Tuning a nanobody against a Pseudomonas tail fiber assembly protein

The target is a Pseudomonas tail fiber assembly protein, or possibly one domain of it: GLPTPVNWTADVCPDGYFAARYAGSRTSSGEWVKGAWVDDQALTEQEEADLVRKQLVSEAVLKVAKLLEDAALRIAPLQDAVDIDEATEEEIASLKSWKKYRVALNRIPEQLGYPQTIDWPSVPA

The starting nanobody is: EVQLVESGGGLVQAGGSLRLSCAASGSISDAFSVGWYRQAPGKQRVVVASILFDGRTLYSNSVKGRFTISRDNAKNTVYLQMNSLKPEDTAVYYCWLDGLYGPNYWGQGTQVTVSS

Structure prediction before any mutation:
């Protein structure tokens, strides 16, 4: 199948209906009359799998974003210490560990089992 | 270590309602996500609903509008209110917790059976 875009937000199907057909109409003035999604067709096995995959990707993207945010908070003061030549040996080692962690997080979509099976990198000490 | 115990399952007629509870033996407030999966006979376990660390809720398309997930952090409990139940909702429902930095946990499951 075609690749799914990797830079999307965690948006879900607008009305949340499984295999829904949107049933709406327009007024004579062109104003949209809000309809409802109608679940009147069964999905194929492939279509169900695609929806499950989309939801798993959405959750993985959000978790990666949260972990990247946490890592950035840990990296910033360590990088500052290095930048002003005041880092201890422990801070230098910690910075390297956190940067390796951040690299692994950014490569999660490249993992063979993504998104069904994800090997989450261990958080540095 | 966290243990998750589901309750509230049972037999219900189509159109009816059930409320599932998942009691955790430890804090759920620091989890990345908590939620519910279900597994129908002969099918893979699939996500039903989840609550993320920032309070956002996610629902599968098949339950959106009918099911509501919630949690009570003071009681370390996750709920799934299931309304307008259909025979297709028949499954074992599993509570799930993603610990973010720790391991993930599954409950033992509770059977929900919806008769026509």
């Amino acid at each position: 199948g075609l690749p799914t875009p990797v830079n999307w937000t965690a948006d879900v199907c607008p009305d949340g209906y499984f295999a829904a057909r949107y049933a709406g109409s327009r007024t004579s003035s062109g104003e949209w009359v809000k309809g409802a999604w109608v679940d009147d067709q069964a999905l194929t096995e492939q279509e169900e799998a695609d929806l499950v995959r989309k939801q798993l990707v959405s959750e993985a993207v959000l978790k990666v974003a949260k972990l990247l945010e946490d890592a950035a908070l840990r990296i910033a003061p360590l990088q500052d210490a290095v930048d002003i030549d005041e880092a201890t040996e422990e801070e230098i080692a910690s910075l390297k560990s956190w940067k390796k962690y951040r690299v692994a997080l950014n490569r999660i979509p490249e993992q063979l089992g993504y998104p069904q099976t994800i090997d989450w990198p261990s958080v540095p000490a | 270590e966290v243990q998750l115990v589901e309750s509230g399952g049972g037999l219900v007629q189509a159109g009816g309602s059930l409320r599932l509870s998942c009691a955790a033996s430890g804090s759920i407030s620091d989890a990345f996500s908590v939620g519910w999966y279900r597994q129908a006979p002969g099918k893979q376990r699939v996500v039903v609903a989840s609550i993320l660390f920032d309070g956002r809720t996610l629902y599968s398309n098949s339950v959106k509008g009918r099911f509501t997930i919630s949690r009570d952090n003071a009681k370390n409990t996750v709920y799934l209110q299931m309304n307008s139940l259909k025979p297709e909702d028949t499954a074992v429902y599993y509570c799930w917790l993603d610990g973010l930095y720790g391991p993930n946990y599954w409950g033992q499951g509770t059977q929900v059976t919806v008769s026509s």

The site is mostly helical. It offers the target's acidic Glu59 and Asp70, basic Lys63 and Lys66, and hydrophobic Leu62 and Leu67, along with Glu48, Val52 and Gln55 and a loop residue, Val123. All structures and binding effects here are predictions, and nothing has been measured.

Numbering is sequential along each chain and follows no antibody scheme. Substituted residues always belong to the binder, and the partners they touch belong to the target. Each step is compared with the reference, the best design so far, and is carried forward only where stated.

Step 1 is Trp96→Tyr + Asp98→Asn in CDR3. Trp96 has no stable contact, while Asp98 forms a salt bridge with Lys63. Predicted affinity increases, and this becomes the reference. In a shifted pose, Tyr96 grazes Glu59 and Asn98 hydrogen-bonds to Lys63. The binder gains hydrogen bonds from Ser33 to Glu59 and from its Gly99 backbone to Lys63, while its Ser50, Arg56 and Ser62 lose interactions. A neutral amide may suit a spot near both a lysine and a glutamate, though neither substitution is isolated.

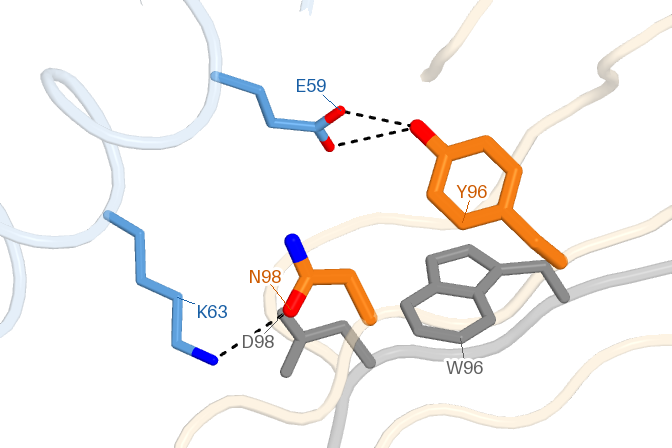
Trp96→Tyr + Asp98→Asn with target Glu59 and Lys63, showing old side chains in gray, new ones in orange and target residues in blue. Throughout, dashed lines are the polar contacts of just the one model drawn; the text goes by what most predictions agree on, which may be fewer bonds.

Step 2 is Leu52→Ile + Leu58→Ile in CDR2. Both leucines brush Leu62, and Leu52 also brushes Glu59. The pair is expected to hurt. The pose moves, with Ile52 resting against Glu59 and Ile58 lacking a steady partner. Branching nearer the backbone may fit less well, but the contacts give no clear explanation.

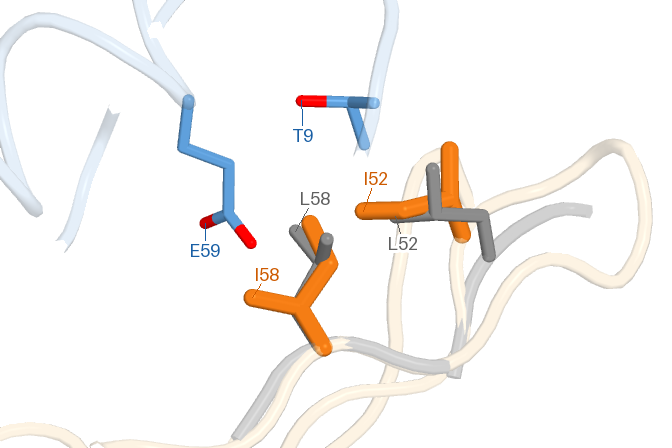
Leu52→Ile + Leu58→Ile with target Thr9 and Glu59, the old binder overlaid on the new pose.

Step 3 is Tyr96→Leu + Gly99→Phe in CDR3. Tyr96 only grazes Glu59, and the Gly99 backbone hydrogen-bonds to Lys63. The variant is predicted to bind far worse. It cannot be placed reliably, so its contacts are unknown. Replacing glycine with a bulky residue may disturb the loop shape that presents the backbone to the lysine.

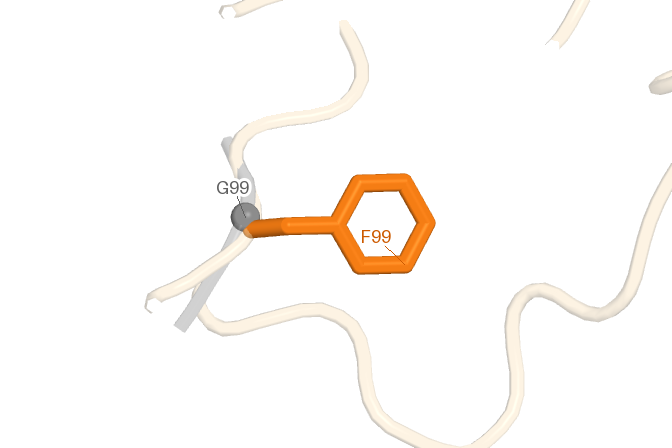
Gly99→Phe, overlaid on the reference pose.

Step 4 is Phe32→His in CDR1, where the phenyl ring lies against Glu59, Leu62 and Lys63. Predicted affinity decreases sharply, and no dependable pose emerges. Histidine is smaller and more polar, so it probably makes a poor cover for the leucine and the carbon stems of the charged residues.

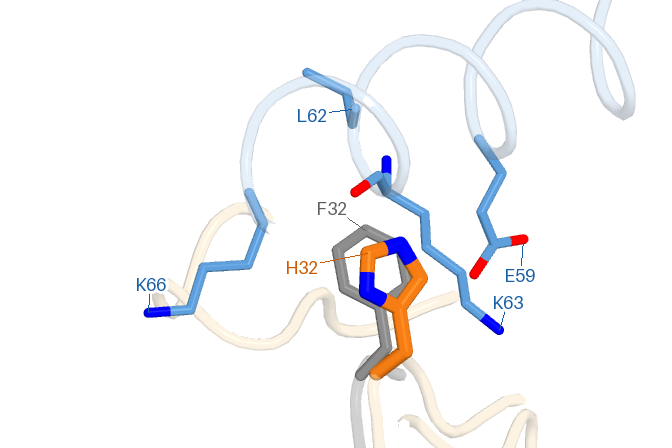
Phe32→His on the reference pose, with target Glu59, Leu62, Lys63 and Lys66.

Step 5 is Tyr101→Val + Asn104→Asp in CDR3. The binder's Tyr101 contacts Leu67 and Val123 and hydrogen-bonds to Asp70, while Asn104 just reaches Lys63. This is predicted to be very damaging. Val101 keeps only Val123, and Asp104 remains marginal. The likely cost is the tyrosine, whose ring and hydroxyl serve hydrophobic and acidic partners at once, although the added charge could contribute.

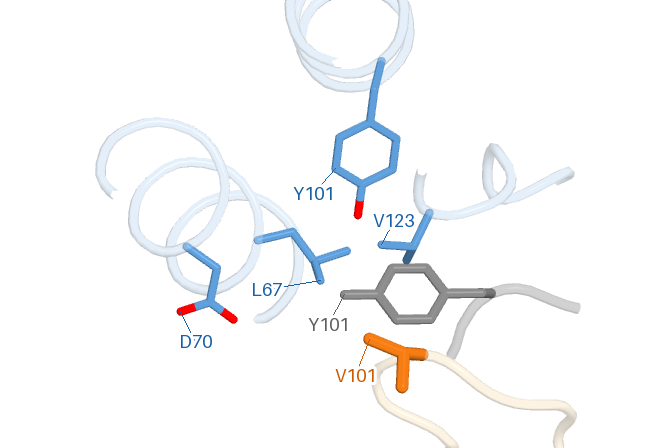
Binder Tyr101→Val with target Leu67, Asp70, Val123 and the target's own Tyr101.

Step 6 is Phe53→Ser + Arg56→Leu in CDR2. Phe53 leans on Lys66, and Arg56 lightly touches Leu62. The combination is expected to hurt badly. As the pose shifts, Ser53 loses the lysine and Leu56 stays peripheral, though the binder's Leu52 settles against Leu62. Serine is probably too small to replace a ring lying along a lysine's hydrocarbon chain.

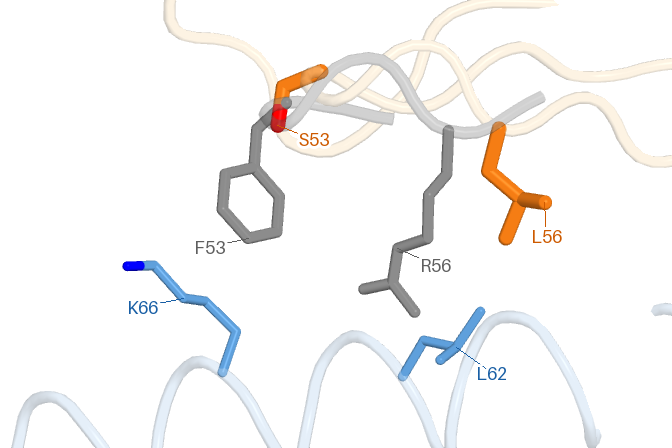
Phe53→Ser + Arg56→Leu with target Leu62 and Lys66.

Step 7 is Asn98→Tyr, at the CDR3 residue that hydrogen-bonds to Lys63. Predicted affinity decreases. Tyr98 gives up that bond and merely skims Glu59, and in the altered pose the binder's Phe32 and Ser33 both lose hold of Glu59. The ring seems too large for this polar cluster.

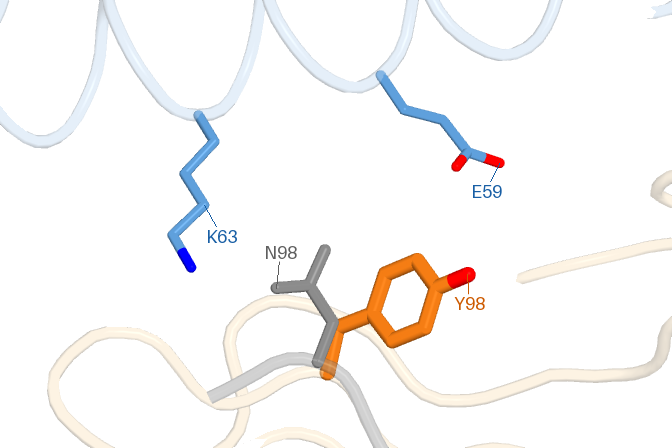
Asn98→Tyr with target Glu59 and Lys63.

Step 8 is Asn98→Asp + Asn104→Ser. Both asparagines meet Lys63, the first through a hydrogen bond and the second only faintly. This variant is predicted to bind worse. The pose shifts, Asp98 restores the original salt bridge, and Ser104 makes no lasting contact. Repulsion from the target's nearby Glu59 may outweigh the attraction to the lysine.

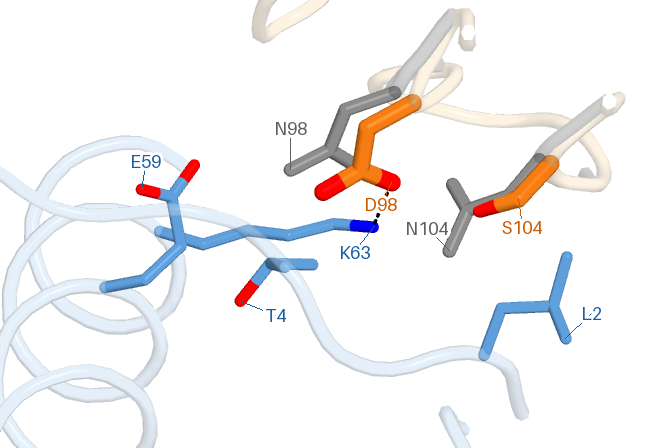
Asn98→Asp + Asn104→Ser with target Leu2, Thr4, Glu59 and Lys63, the old binder overlaid on the new pose.

Step 9 is Gly99→Glu + Tyr101→Val. Gly99 supplies the backbone bond to Lys63, and the binder's Tyr101 spans Leu67, Asp70 and Val123. A large drop in affinity is predicted, with no trustworthy pose. The substitution shared with step 5 casts suspicion on losing the tyrosine, but the glutamate may add to the harm.

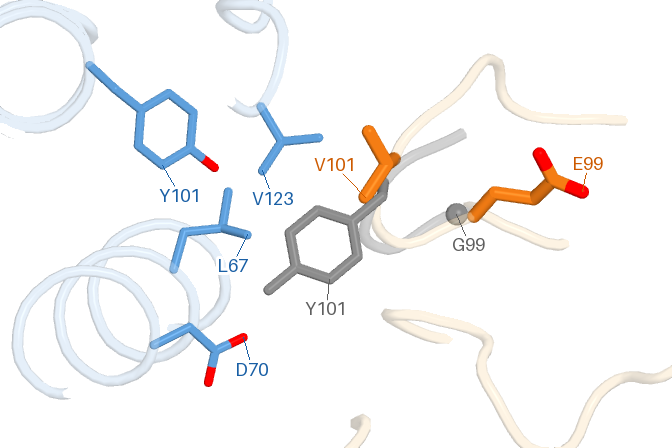
Gly99→Glu + Tyr101→Val on the reference pose, with target Leu67, Asp70, Tyr101 and Val123.

Step 10 is Phe53→Tyr + Asn104→Ser. Phe53 rests on Lys66, and Asn104 sits at the edge of Lys63. The pair is predicted to be advantageous and joins the reference. Both new residues keep those contacts, and the backbone of framework Val47 gains a hydrogen bond to the target's Gln55. Tyrosine preserves the ring while adding a hydroxyl that may suit the charged surroundings, but the credit cannot be assigned to either substitution.

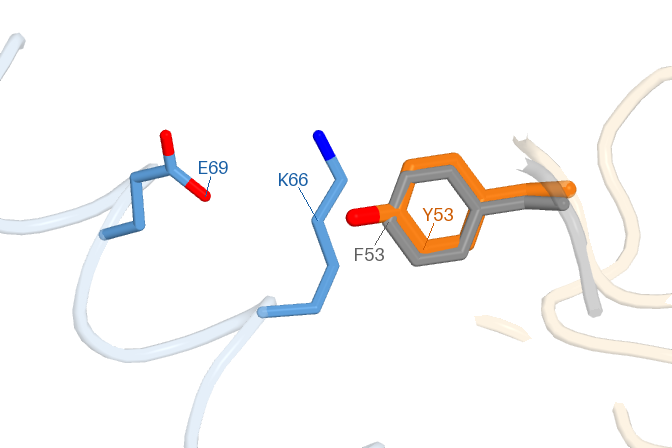
Phe53→Tyr with target Lys66 and Glu69.

Step 11 is Tyr53→Glu + Asn98→Asp. Tyr53 lies against Lys66, and Asn98 now hydrogen-bonds to both Glu59 and Lys63. Predicted affinity falls steeply, and the binder has no reliable placement. Acids might look like natural partners for the two lysines, but the target's Glu59 and Glu69 are close by and could repel them. The ring at 53 is also gone.

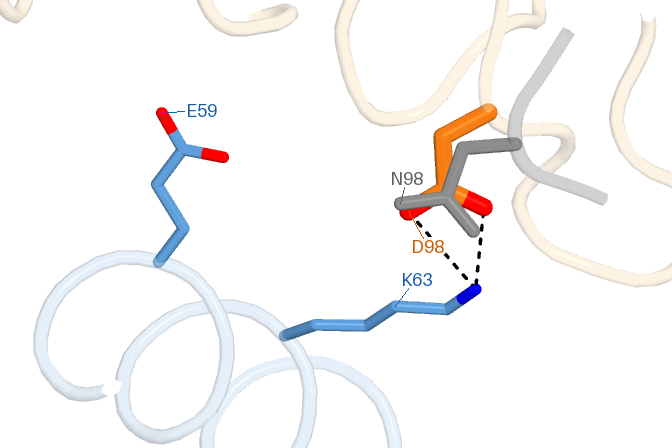
Asn98→Asp with target Glu59 and Lys63.

Step 12 is Gly99→Glu alone, where the glycine backbone bonds to Lys63. It is expected to hurt. That bond survives and the binder's Gly102 backbone adds another to Lys63, while its Glu88 loses contact with the target's Gln41. These contacts do not readily explain the result, though loop strain from replacing glycine is plausible.

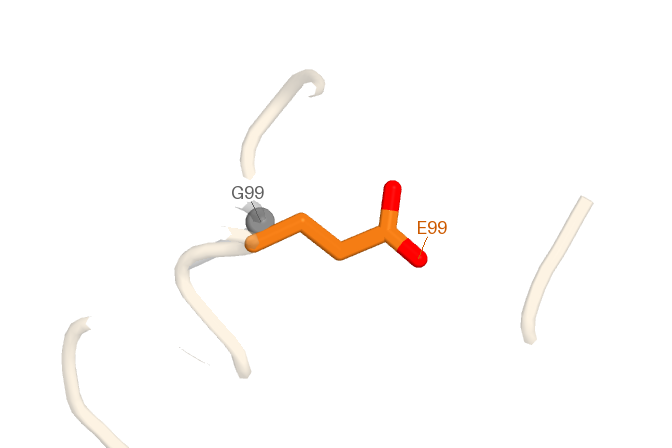
Gly99→Glu in the binder's CDR3.

Step 13 is Phe32→Leu + Tyr53→Pro. Phe32 covers Leu62, Lys63 and Lys66 in this reference, and Tyr53 also touches Lys66. The variant is predicted to bind much worse, and its pose is unresolved. Removing both rings probably strips away central packing, and proline may also distort CDR2.

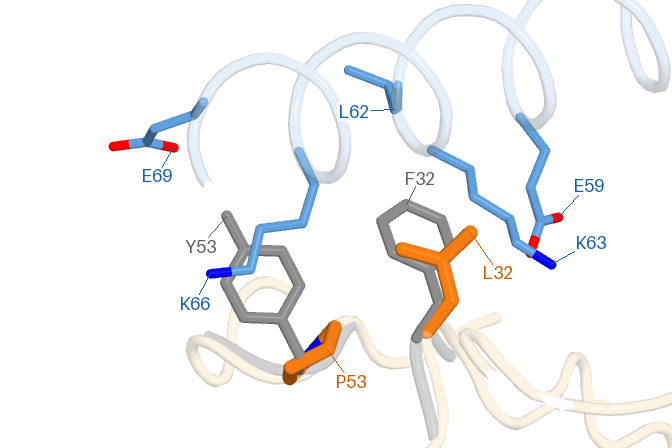
Phe32→Leu + Tyr53→Pro on the reference pose, with target Glu59, Leu62, Lys63, Lys66 and Glu69.

Step 14 is Gly99→Phe alone, again at the backbone contact with Lys63. It is predicted to be severely damaging, leaving no credible pose. This substitution is thus harmful without its partner from step 3. Together with step 12, it suggests that the loop needs glycine's flexibility or small size.

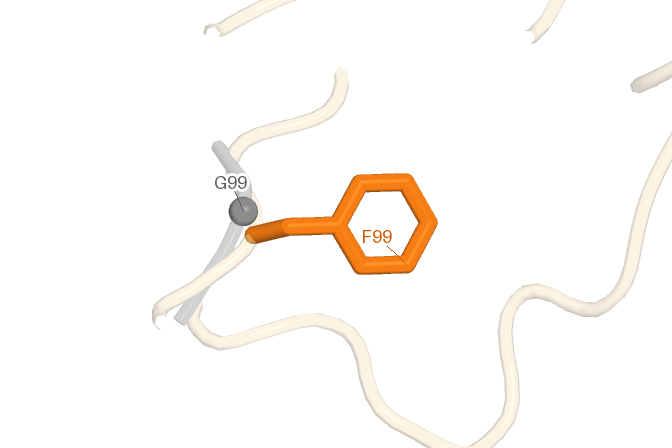
Gly99→Phe, overlaid on the reference pose.

Step 15 is Tyr53→Lys + Ser104→Thr. Tyr53 sits against Lys66, while Ser104 hardly reaches Lys63. Predicted affinity decreases greatly, and no pose is firm enough to interpret. Trading a ring for a positive charge beside a target lysine is the likelier cause, though threonine is not tested separately.

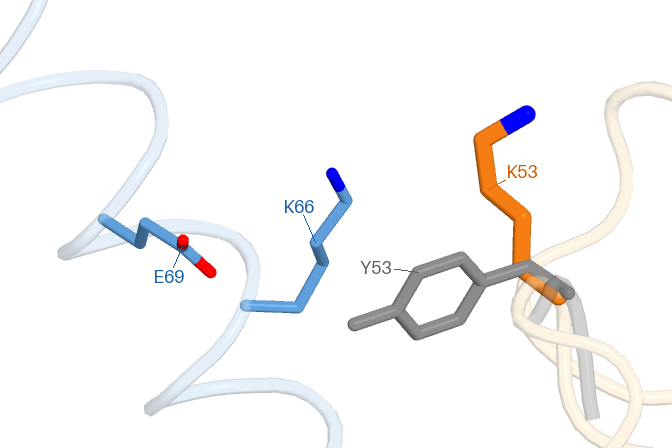
Tyr53→Lys on the reference pose, with target Lys66 and Glu69.

Step 16 is Tyr53→Ala + Leu100→Asn. Both old residues contact Lys66, and Leu100, in CDR3, also meets Leu67. This is expected to hurt greatly, and the binder's position is uncertain. Shortening one side chain and making the other polar presumably removes hydrophobic cover from this part of the helix.

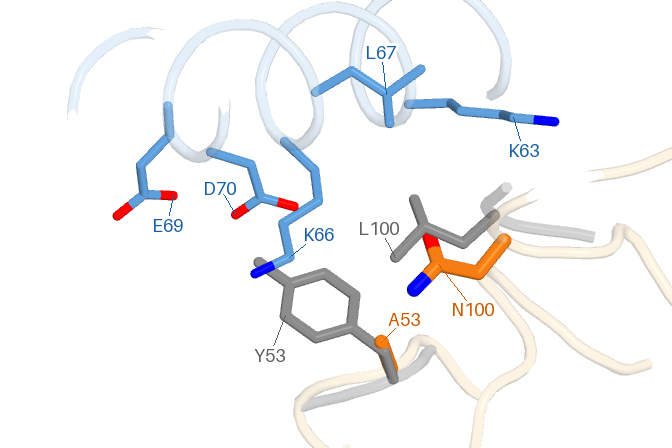
Tyr53→Ala + Leu100→Asn on the reference pose, with target Lys63, Lys66, Leu67, Glu69 and Asp70.

Step 17 is Leu52→Tyr in CDR2, where the leucine only brushes Leu62. The substitution is expected to help and is kept. In a shifted pose, Tyr52 presses against Glu59 and Leu62 and hydrogen-bonds to Glu59, while the binder's Glu88 leaves the target's Gln41. The longer side chain appears to turn a marginal position into one offering both packing and a polar bond.

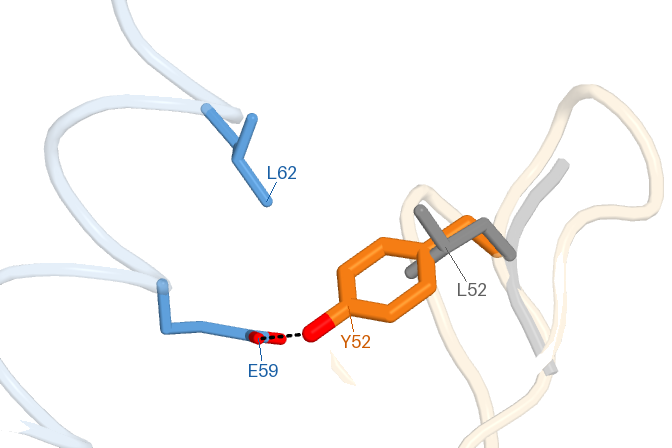
Leu52→Tyr with target Glu59 and Leu62, the old binder overlaid on the new pose.

The best design therefore carries Leu52→Tyr + Phe53→Tyr + Trp96→Tyr + Asp98→Asn + Asn104→Ser. It is predicted to bind far better than the start, with a confidently modelled interface.

Its sequence is: EVQLVESGGGLVQAGGSLRLSCAASGSISDAFSVGWYRQAPGKQRVVVASIYYDGRTLYSNSVKGRFTISRDNAKNTVYLQMNSLKPEDTAVYYCYLNGLYGPSYWGQGTQVTVSS

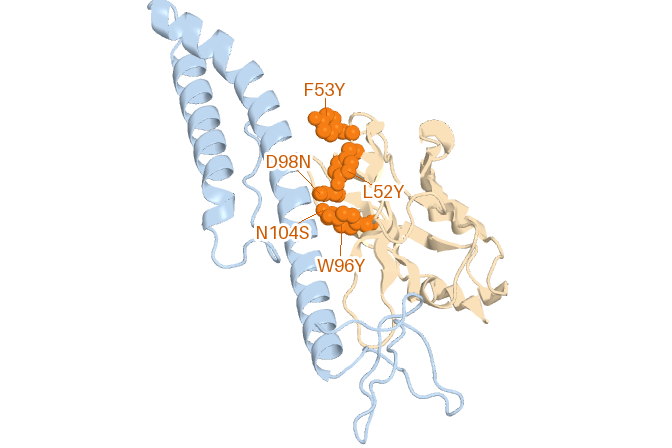
The final complex, with the target in pale blue, the binder in pale orange and side chains that differ from the start as orange spheres.

For this target, the predictions favor aromatic and hydrophobic side chains laid over the leucines and lysine stems of the helix. On the binder, that means Phe32 over Leu62 and Lys63, a ring at 53 against Lys66, and Leu100 on Lys66 and Leu67, although Leu100 is only changed as part of a pair. Tyrosine is favored where an acid adjoins a hydrophobic patch, as with binder Tyr52 at Glu59 and Leu62, and binder Tyr101 at Asp70, Leu67 and Val123.

Around the target's Glu59 and Lys63, the predictions favor small, neutral hydrogen-bonding partners, namely Ser33, Asn98 and the backbone of Gly99. Framework Lys43, Gln44 and Val47 extend the modelled interface to the target's Glu48, Val52 and Gln55, but are never varied. The changes they argue against are histidine at 32, an acid or a bulky ring at 98, replacing the glycine at 99, and losing the rings at 53 or 101. Although the site displays two lysines, every variant that adds an acid to the binder is predicted to bind worse.